The target is the metal-binding domain of an Actinoplanes protein annotated as a mycothiol-dependent maleylpyruvate isomerase. The site combines several helices with neighbouring loops, and the binder is a nanobody of 117 residues.

Target sequence: MLREIDEATARLFDSLERLTDEDMRQPTLLPGWTRGHLITHLARGCGALTNLIHGLPPYVSQEVRNADIEAGAGRGAAELLADLTAANAVLRDAMAAAFDEESAGRWTAGDAFTADQAPVRRLSEVELHHVDLAVGYTANGWPAYYAGLELFEPLATWRQERLVGGGSAG

Starting binder: QVQLQESGGGLVQAGGSLRLSCAASGSISSFDVLGWYRQAPGKQRELVAVIIAGFPNYADSVKGRFTISRDNAKNTVYLQMDSLRPEDTAVYYCNADSWSYPGSEYWGQGTQVTVSS

Predicted structure:
Amino acid sequence: MLREIDEATARLFDSLERLTDEDMRQPTLLPGWTRGHLITHLARGCGALTNLIHGLPPYVSQEVRNADIEAGAGRGAAELLADLTAANAVLRDAMAAAFDEESAGRWTAGDAFTADQAPVRRLSEVELHHVDLAVGYTANGWPAYYAGLELFEPLATWRQERLVGGGSAG
Amino acid sequence: QVQLQESGGGLVQAGGSLRLSCAASGSISSFDVLGWYRQAPGKQRELVAVIIAGFPNYADSVKGRFTISRDNAKNTVYLQMDSLRPEDTAVYYCNADSWSYPGSEYWGQGTQVTVSS
């Protein structure tokens, strides 16, 4: 699990490093979000999952989450990548402290999102939103590990949507 | 896509209890965020209670009196309201959202709660 997250993150950064400031202002496959919005979301999501691993609420409120995404969305490529890089390092350290490769792939089924779901959630966020960035990466680029991974909701539904609704290539 | 319908509102005396229900037309396991908001006459809509990633959070005015819960098998979100006060009088709205997607927020039509002195 943790190795797969690292490899998925490296593929994401390979795509992002090629983008200009103007590219960051372009739309994604998600209505109303530019690449700046989506990259900011991926960065704030690191903090949310880090809080979850530490037994804390992931966000203060939905209003604060939405405001943080909007405030960060207009930044240039260098600022966006620096934010995502720093945020990802914090989450990666939190996952390495809480899990090993065996335990990171395990999660508890139930009514609540729990701390043991954070590694699977992160892998899914990276792989799903890499497709949404509309940078030439598609569901066909997903490793067999992720494509065959057992997912809890909503991740299972969201993966399926990109296979059937995101375009002919999935 | 998903429709939310509240029920369980009504008239109750101060100190009484009500349980609100919010039935979804689809799976509530598809949402990261499930919540209850309220709007009193002449006021802005305000957050009452929310579940984000399994963590409940409450407005200060309702802490210790209200409990939010979910039943994924019934596609239903609940608000248990105890020790009701006249200031809890409002229309209560169910809300569902996904924190990974823009524009994925859904609202119910609301249910009236009236607390008499």

Every structure and binding outcome here comes from computer prediction, and none is measured. Numbering runs sequentially along each chain, without an antibody numbering scheme. Each step makes substitutions in the template, the best binder so far.

## Step 1: D32G

Binder Asp32, in CDR1, forms a salt bridge with target Arg121. What effect does D32G have on predicted binding?

Prediction: Unfavourable, binding suffers. The variant has no reliable pose to inspect, but glycine removes the charge and adds flexibility, either of which could unsettle the loop.

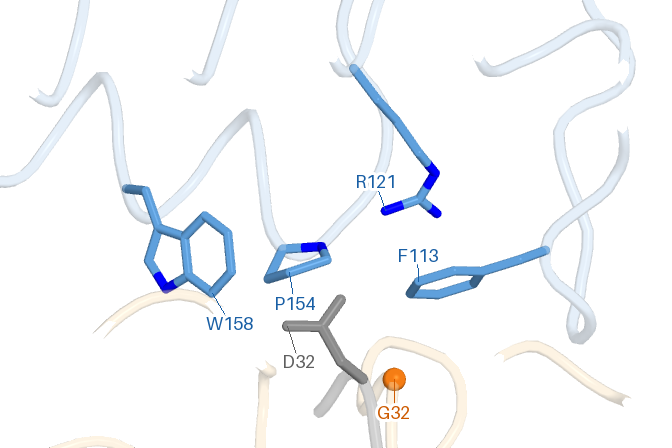
D32G near target Phe113 and Arg121, with the old side chain gray, the new orange and target residues blue, as in all close-ups. Each close-up shows one of several predicted models, with close polar atoms joined by dashes; the text goes by what most predictions agree on, which may be fewer bonds.

## Step 2: N57K

Binder Asn57, in CDR2, only grazes target Val60. How does N57K compare with the template?

Prediction: It matches the template closely and is not kept. Lysine finds no lasting partner, suggesting that this position is peripheral.

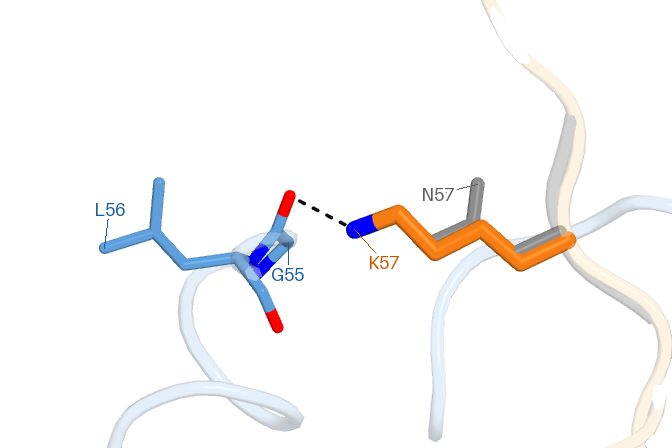
N57K near target Gly55 and Leu56, with the old binder overlaid on the new pose.

## Step 3: D32L and P102Y

Binder Asp32 pairs with target Arg121, while Pro102 in CDR3 rests against target Leu30 and Trp33. Would D32L with P102Y make a poorer binder?

Prediction: Yes, a much poorer one. No dependable pose emerges. Losing the acid or replacing the compact, rigid proline could each be responsible.

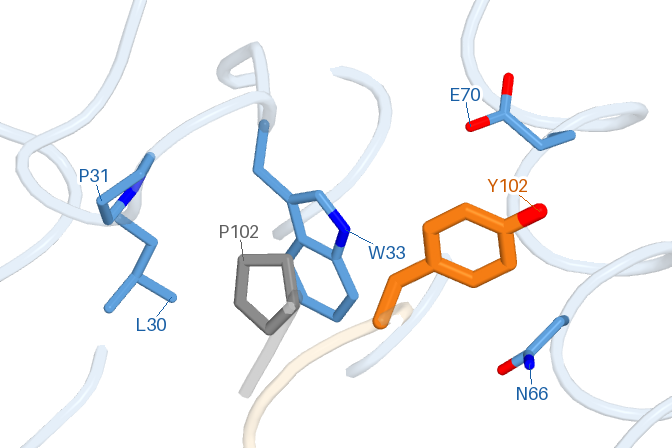
P102Y near target Leu30, Pro31 and Trp33.

## Step 4: V33A

Binder Val33, in CDR1, makes marginal contact with target Gln62. How does V33A affect predicted binding?

Prediction: Favourably. Binding improves, and this becomes the template. The pose shifts and Ala33 packs against Gln62, which binder Asp97 no longer packs against. Binder Ser30 and Asp32 gain packing with target Glu153 and Phe113, respectively. Trimming the branched valine probably lets CDR1 settle closer.

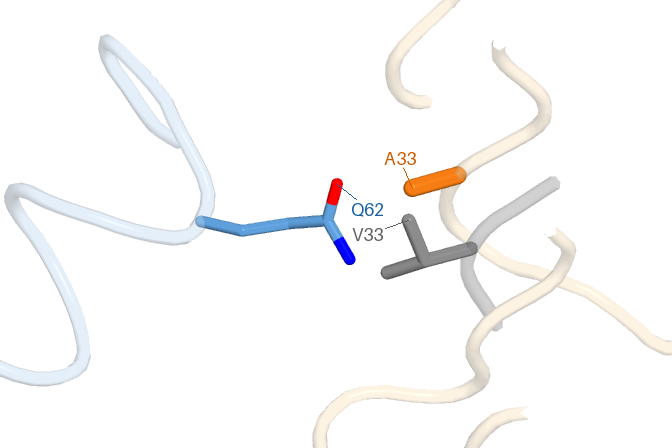
V33A beside target Gln62.

## Step 5: S29V and P102W

Binder Ser29, in CDR1, hydrogen-bonds to the target backbone at Gly110 and, through its own backbone, at Ala112. Binder Pro102 lies against target Trp33. How does S29V with P102W compare with the template?

Prediction: It falls short. Val29 loses both hydrogen bonds and just brushes Gly110. Trp102 still meets Trp33, but binder Tyr101 loses its packing on target Trp158. Lost polar contacts and added bulk in CDR3 are both plausible causes.

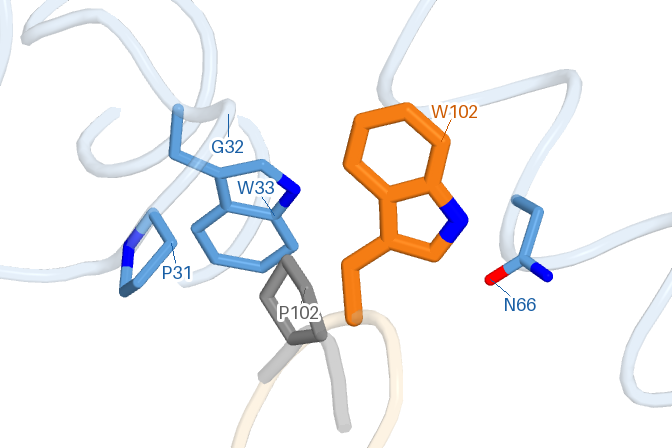
P102W near target Pro31, Gly32 and Trp33.

## Step 6: S98V and S100G

In CDR3, binder Ser98 and Ser100 both touch target Trp158, and Ser100 hydrogen-bonds to target His41, Arg121 and Glu125. Suppose S98V and S100G were present: would predicted binding weaken?

Prediction: No, it is about as good as before, and the template stands. Val98 packs against target Pro154 as well as Trp158, while Gly100 keeps only the backbone bond to His41. The extra packing may offset the lost bonds, or those bonds may matter little.

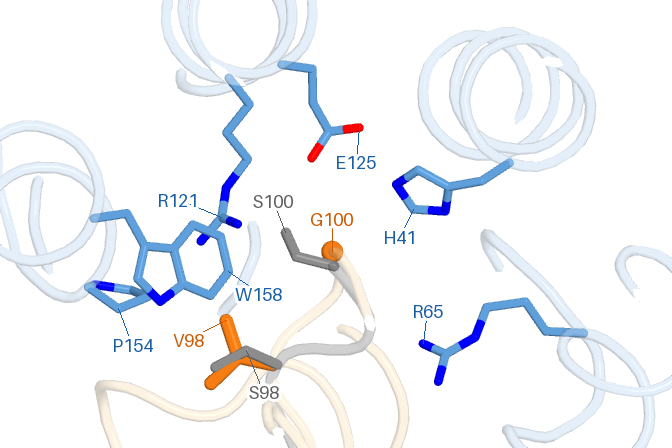
S98V and S100G among target His41, Arg121, Glu125, Pro154 and Trp158.

## Step 7: S29N and Y101M

Binder Ser29 bonds to the target backbone at Gly110 and Ala112. Binder Tyr101, in CDR3, contacts target Leu30, Trp33 and Trp158, hydrogen-bonding to the last. What is the effect of S29N with Y101M?

Prediction: Binding improves, and both substitutions enter the template. Asn29 packs against target Asp111, and Met101 against Trp158. Contacts are fewer, so they do not explain the gain. Flexible methionine may fit the tryptophan more comfortably, but neither substitution can be credited alone.

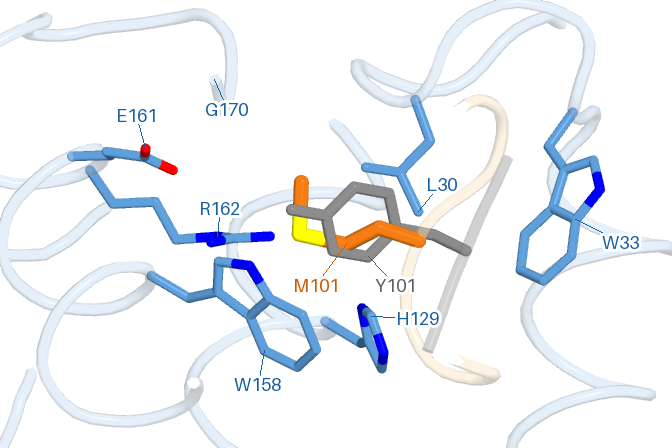
Y101M near target Leu30, Trp33, His129 and Trp158.

## Step 8: D32G

Binder Asp32 now lies against target Phe113 besides pairing with Arg121. How does D32G compare with this template?

Prediction: It falls far short, again without a trustworthy pose. The repeated loss suggests that the aspartate helps position CDR1, through charge, packing or backbone restraint.

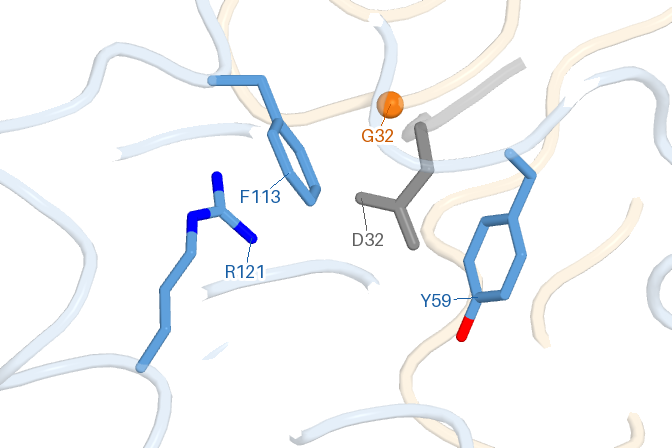
D32G near target Tyr59, Phe113 and Arg121.

## Step 9: I52T and F55Q

In CDR2, binder Ile52 packs against target Pro58, Tyr59 and Ser61, and binder Phe55 covers target Gly55 through Pro58. Would I52T with F55Q make a poorer binder?

Prediction: Yes, a far poorer one. The pose moves, leaving both new residues with only glancing contacts around target Phe113. Binder Ala33, Tyr37 and Ala53 lose their contacts with target Gln62, Glu63 and Pro58, respectively. Polar side chains probably cannot replace the hydrophobic cover on this proline-rich loop.

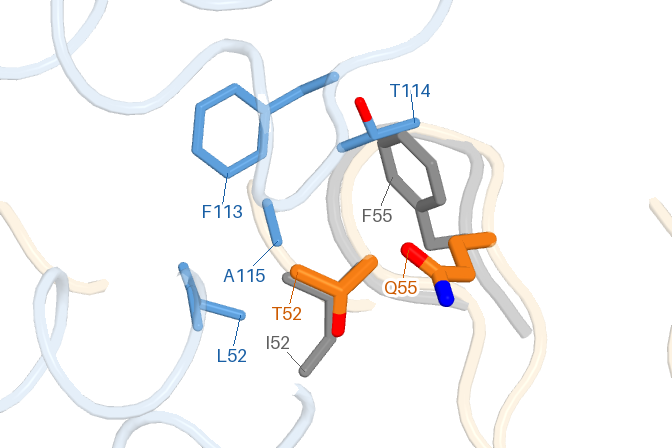
I52T and F55Q near target Leu52, Phe113, Thr114 and Ala115, with the old binder overlaid on the new pose.

## Step 10: S100D

Binder Ser100 hydrogen-bonds to target Arg121 and Glu125 and touches Trp158. How does S100D affect predicted binding?

Prediction: Binding suffers. Asp100 keeps the Trp158 contact and makes a backbone bond to target His129, but loses serine's two bonds and sits close to Glu125. Repulsion between the acids likely outweighs the packing that binder Trp99 and Met101 gain.

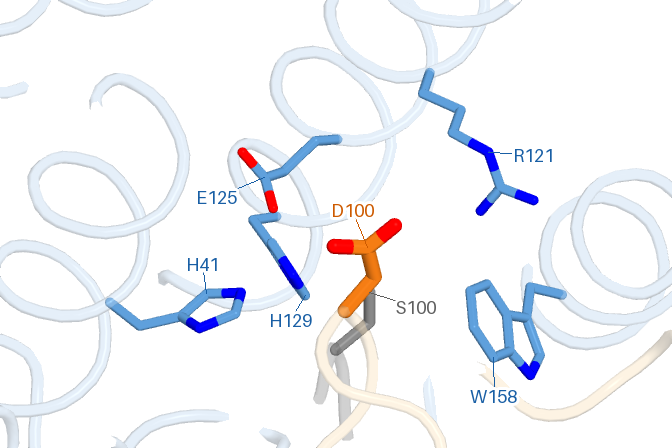
S100D among target Arg121, Glu125, His129 and Trp158.

## Step 11: S100F and M101R

Binder Ser100 bonds to target Arg121 and Glu125, and both it and binder Met101 touch target Trp158. How does S100F with M101R compare with the template?

Prediction: It falls short. Phe100 packs against Glu125 and Trp158 without hydrogen bonds, while Arg101 leaves Trp158 for a salt bridge with target Glu161. Either exchange could be costly.

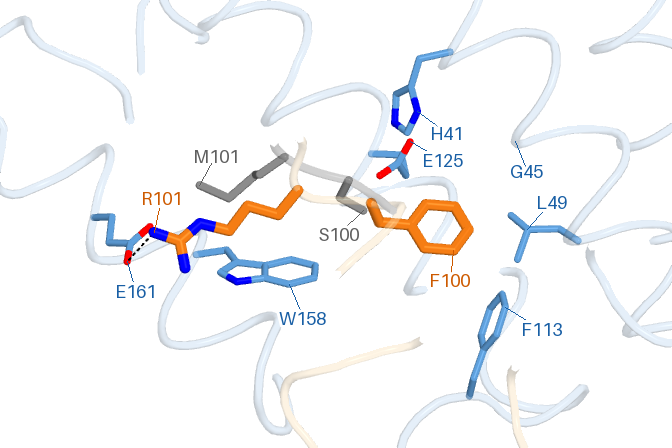
S100F and M101R near target Glu125, Trp158 and Glu161.

## Step 12: M101R

Binder Met101 rests against target Trp158. Suppose M101R were present alone: would predicted binding weaken?

Prediction: Yes, greatly. Arg101 reaches target Glu161 and Ala169, and both it and binder Ser98 lose Trp158. The salt bridge appears to be poor compensation for that packing. Phe100, which touches Trp158, may have cushioned the loss in step 11.

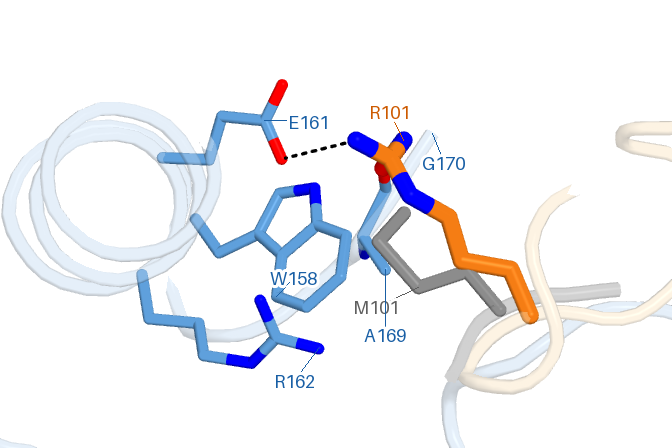
M101R near target Trp158, Glu161 and Ala169.

## Step 13: F55I

Binder Phe55 spans target Gly55, Leu56, Pro57 and Pro58. What effect does F55I have on predicted binding?

Prediction: Binding suffers badly. Ile55 reaches only Pro57, and binder Tyr37 loses its hydrogen bond to target Glu63. Hydrophobicity alone seems insufficient: a broad, flat ring can cover this loop in a way that a branched side chain cannot.

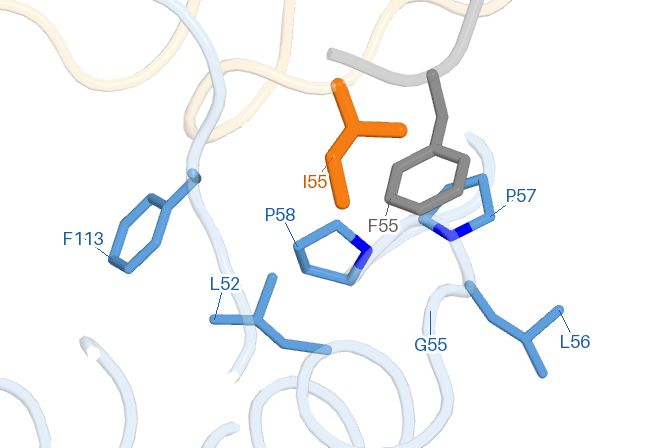
F55I beside target Gly55, Leu56, Pro57 and Pro58.

## Step 14: S30N

Binder Ser30, in CDR1, lightly touches target Glu153 and Pro154. How does S30N compare with the template?

Prediction: It outperforms the template and replaces it. Asn30 packs against both residues, and binder Trp99 gains packing with target His41 and Glu125. The longer amide probably closes a gap without bringing a negative charge to the glutamate.

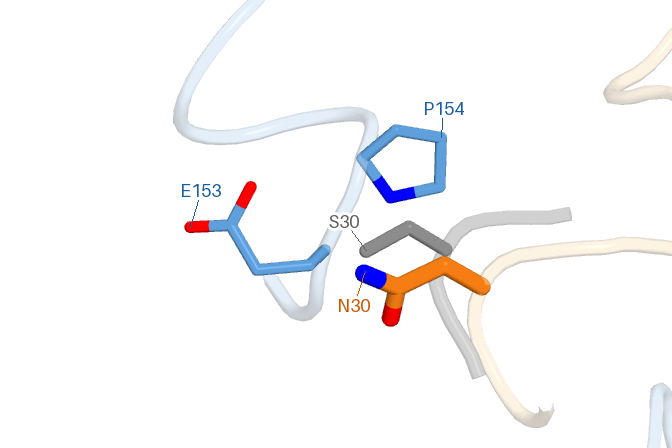
S30N beside target Glu153 and Pro154.

## Step 15: S100D and M101R

Binder Ser100 now touches target Arg65 and hydrogen-bonds to Asn66, while binder Met101 packs against target His41, His129 and Trp158. Would S100D with M101R make a poorer binder?

Prediction: Yes, a poorer one. Asp100 moves to His129 and Trp158. Arg101 touches target Leu30 and Trp158 and pairs with Glu161, but also approaches the like-charged Arg162. Binder Asn30 loses its packing on target Glu153, and binder Trp99 its bond to Glu125. The two charges seem to rearrange CDR3 unfavourably.

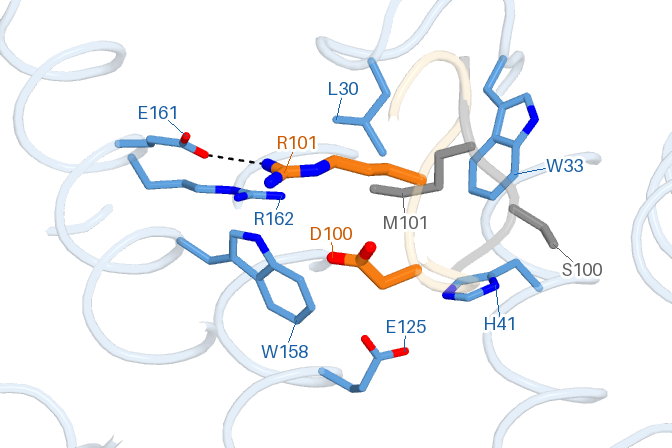
S100D and M101R near target Glu125, Trp158, Glu161 and Arg162, with the old binder overlaid on the new pose.

## Step 16: N95T

Binder Asn95, at the base of CDR3, hydrogen-bonds to target Gln62. How does N95T affect predicted binding?

Prediction: Binding suffers greatly. Thr95 holds no stable contact, probably being too short to reach Gln62. Binder Asn30 and Trp99 lose packing with target Glu153 and Glu125, respectively. Binder Asp32 trades its bond to target Tyr59 for the Arg121 salt bridge, which does not rescue the design.

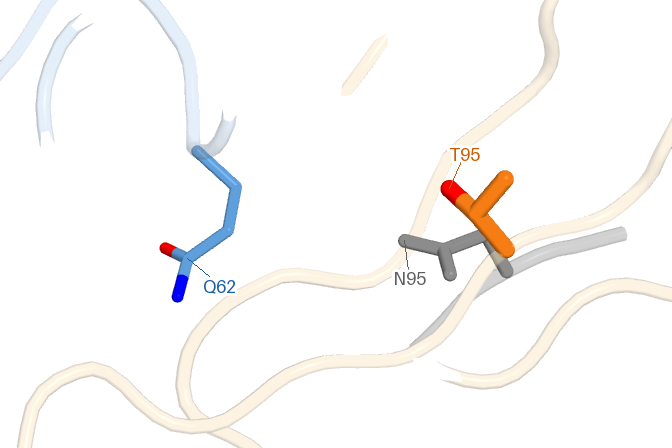
N95T beside target Gln62.

## What this target wants

The best design is the template from step 14, carrying S29N, S30N, V33A and Y101M. It is predicted to bind far better than the starting nanobody, with a confidently modelled interface.

Final binder: QVQLQESGGGLVQAGGSLRLSCAASGSINNFDALGWYRQAPGKQRELVAVIIAGFPNYADSVKGRFTISRDNAKNTVYLQMDSLRPEDTAVYYCNADSWSMPGSEYWGQGTQVTVSS

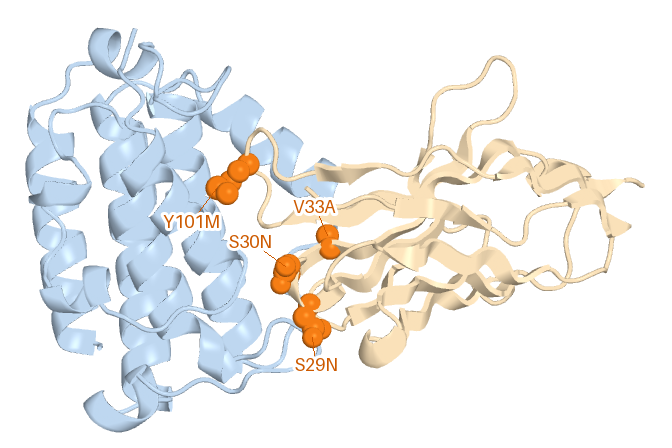
The final complex, with the target pale blue, the binder pale orange and side chains that differ from the start as orange spheres.

In CDR1, the predictions favor asparagine at binder position 30 against target Glu153 and Pro154, and a small alanine at 33 beside target Gln62. They also favor keeping Asp32, which finally contacts target Tyr59 and Phe113, so its value may extend beyond a salt bridge. Asn29 suits the target loop at Gly110 and Asp111, though its benefit is not separated from that of Met101.

In CDR2, they favor aromatic Phe55 over the target loop from Gly55 to Pro58, with hydrophobic Ile52 alongside. In CDR3, they favor Asn95 bonding to target Gln62, a small neutral residue at 100, uncharged Met101 against target Trp158, and tentatively Pro102 against target Trp33. Binder Trp99 packs extensively, and framework Tyr37, Arg70 and Asn72 supply hydrogen bonds, but none of these is varied.

The predictions argue against glycine at binder position 32, loss of the ring at 55, threonine at 95, aspartate at 100 and arginine at 101. Overall, they favor close packing by modest neutral side chains over new charges.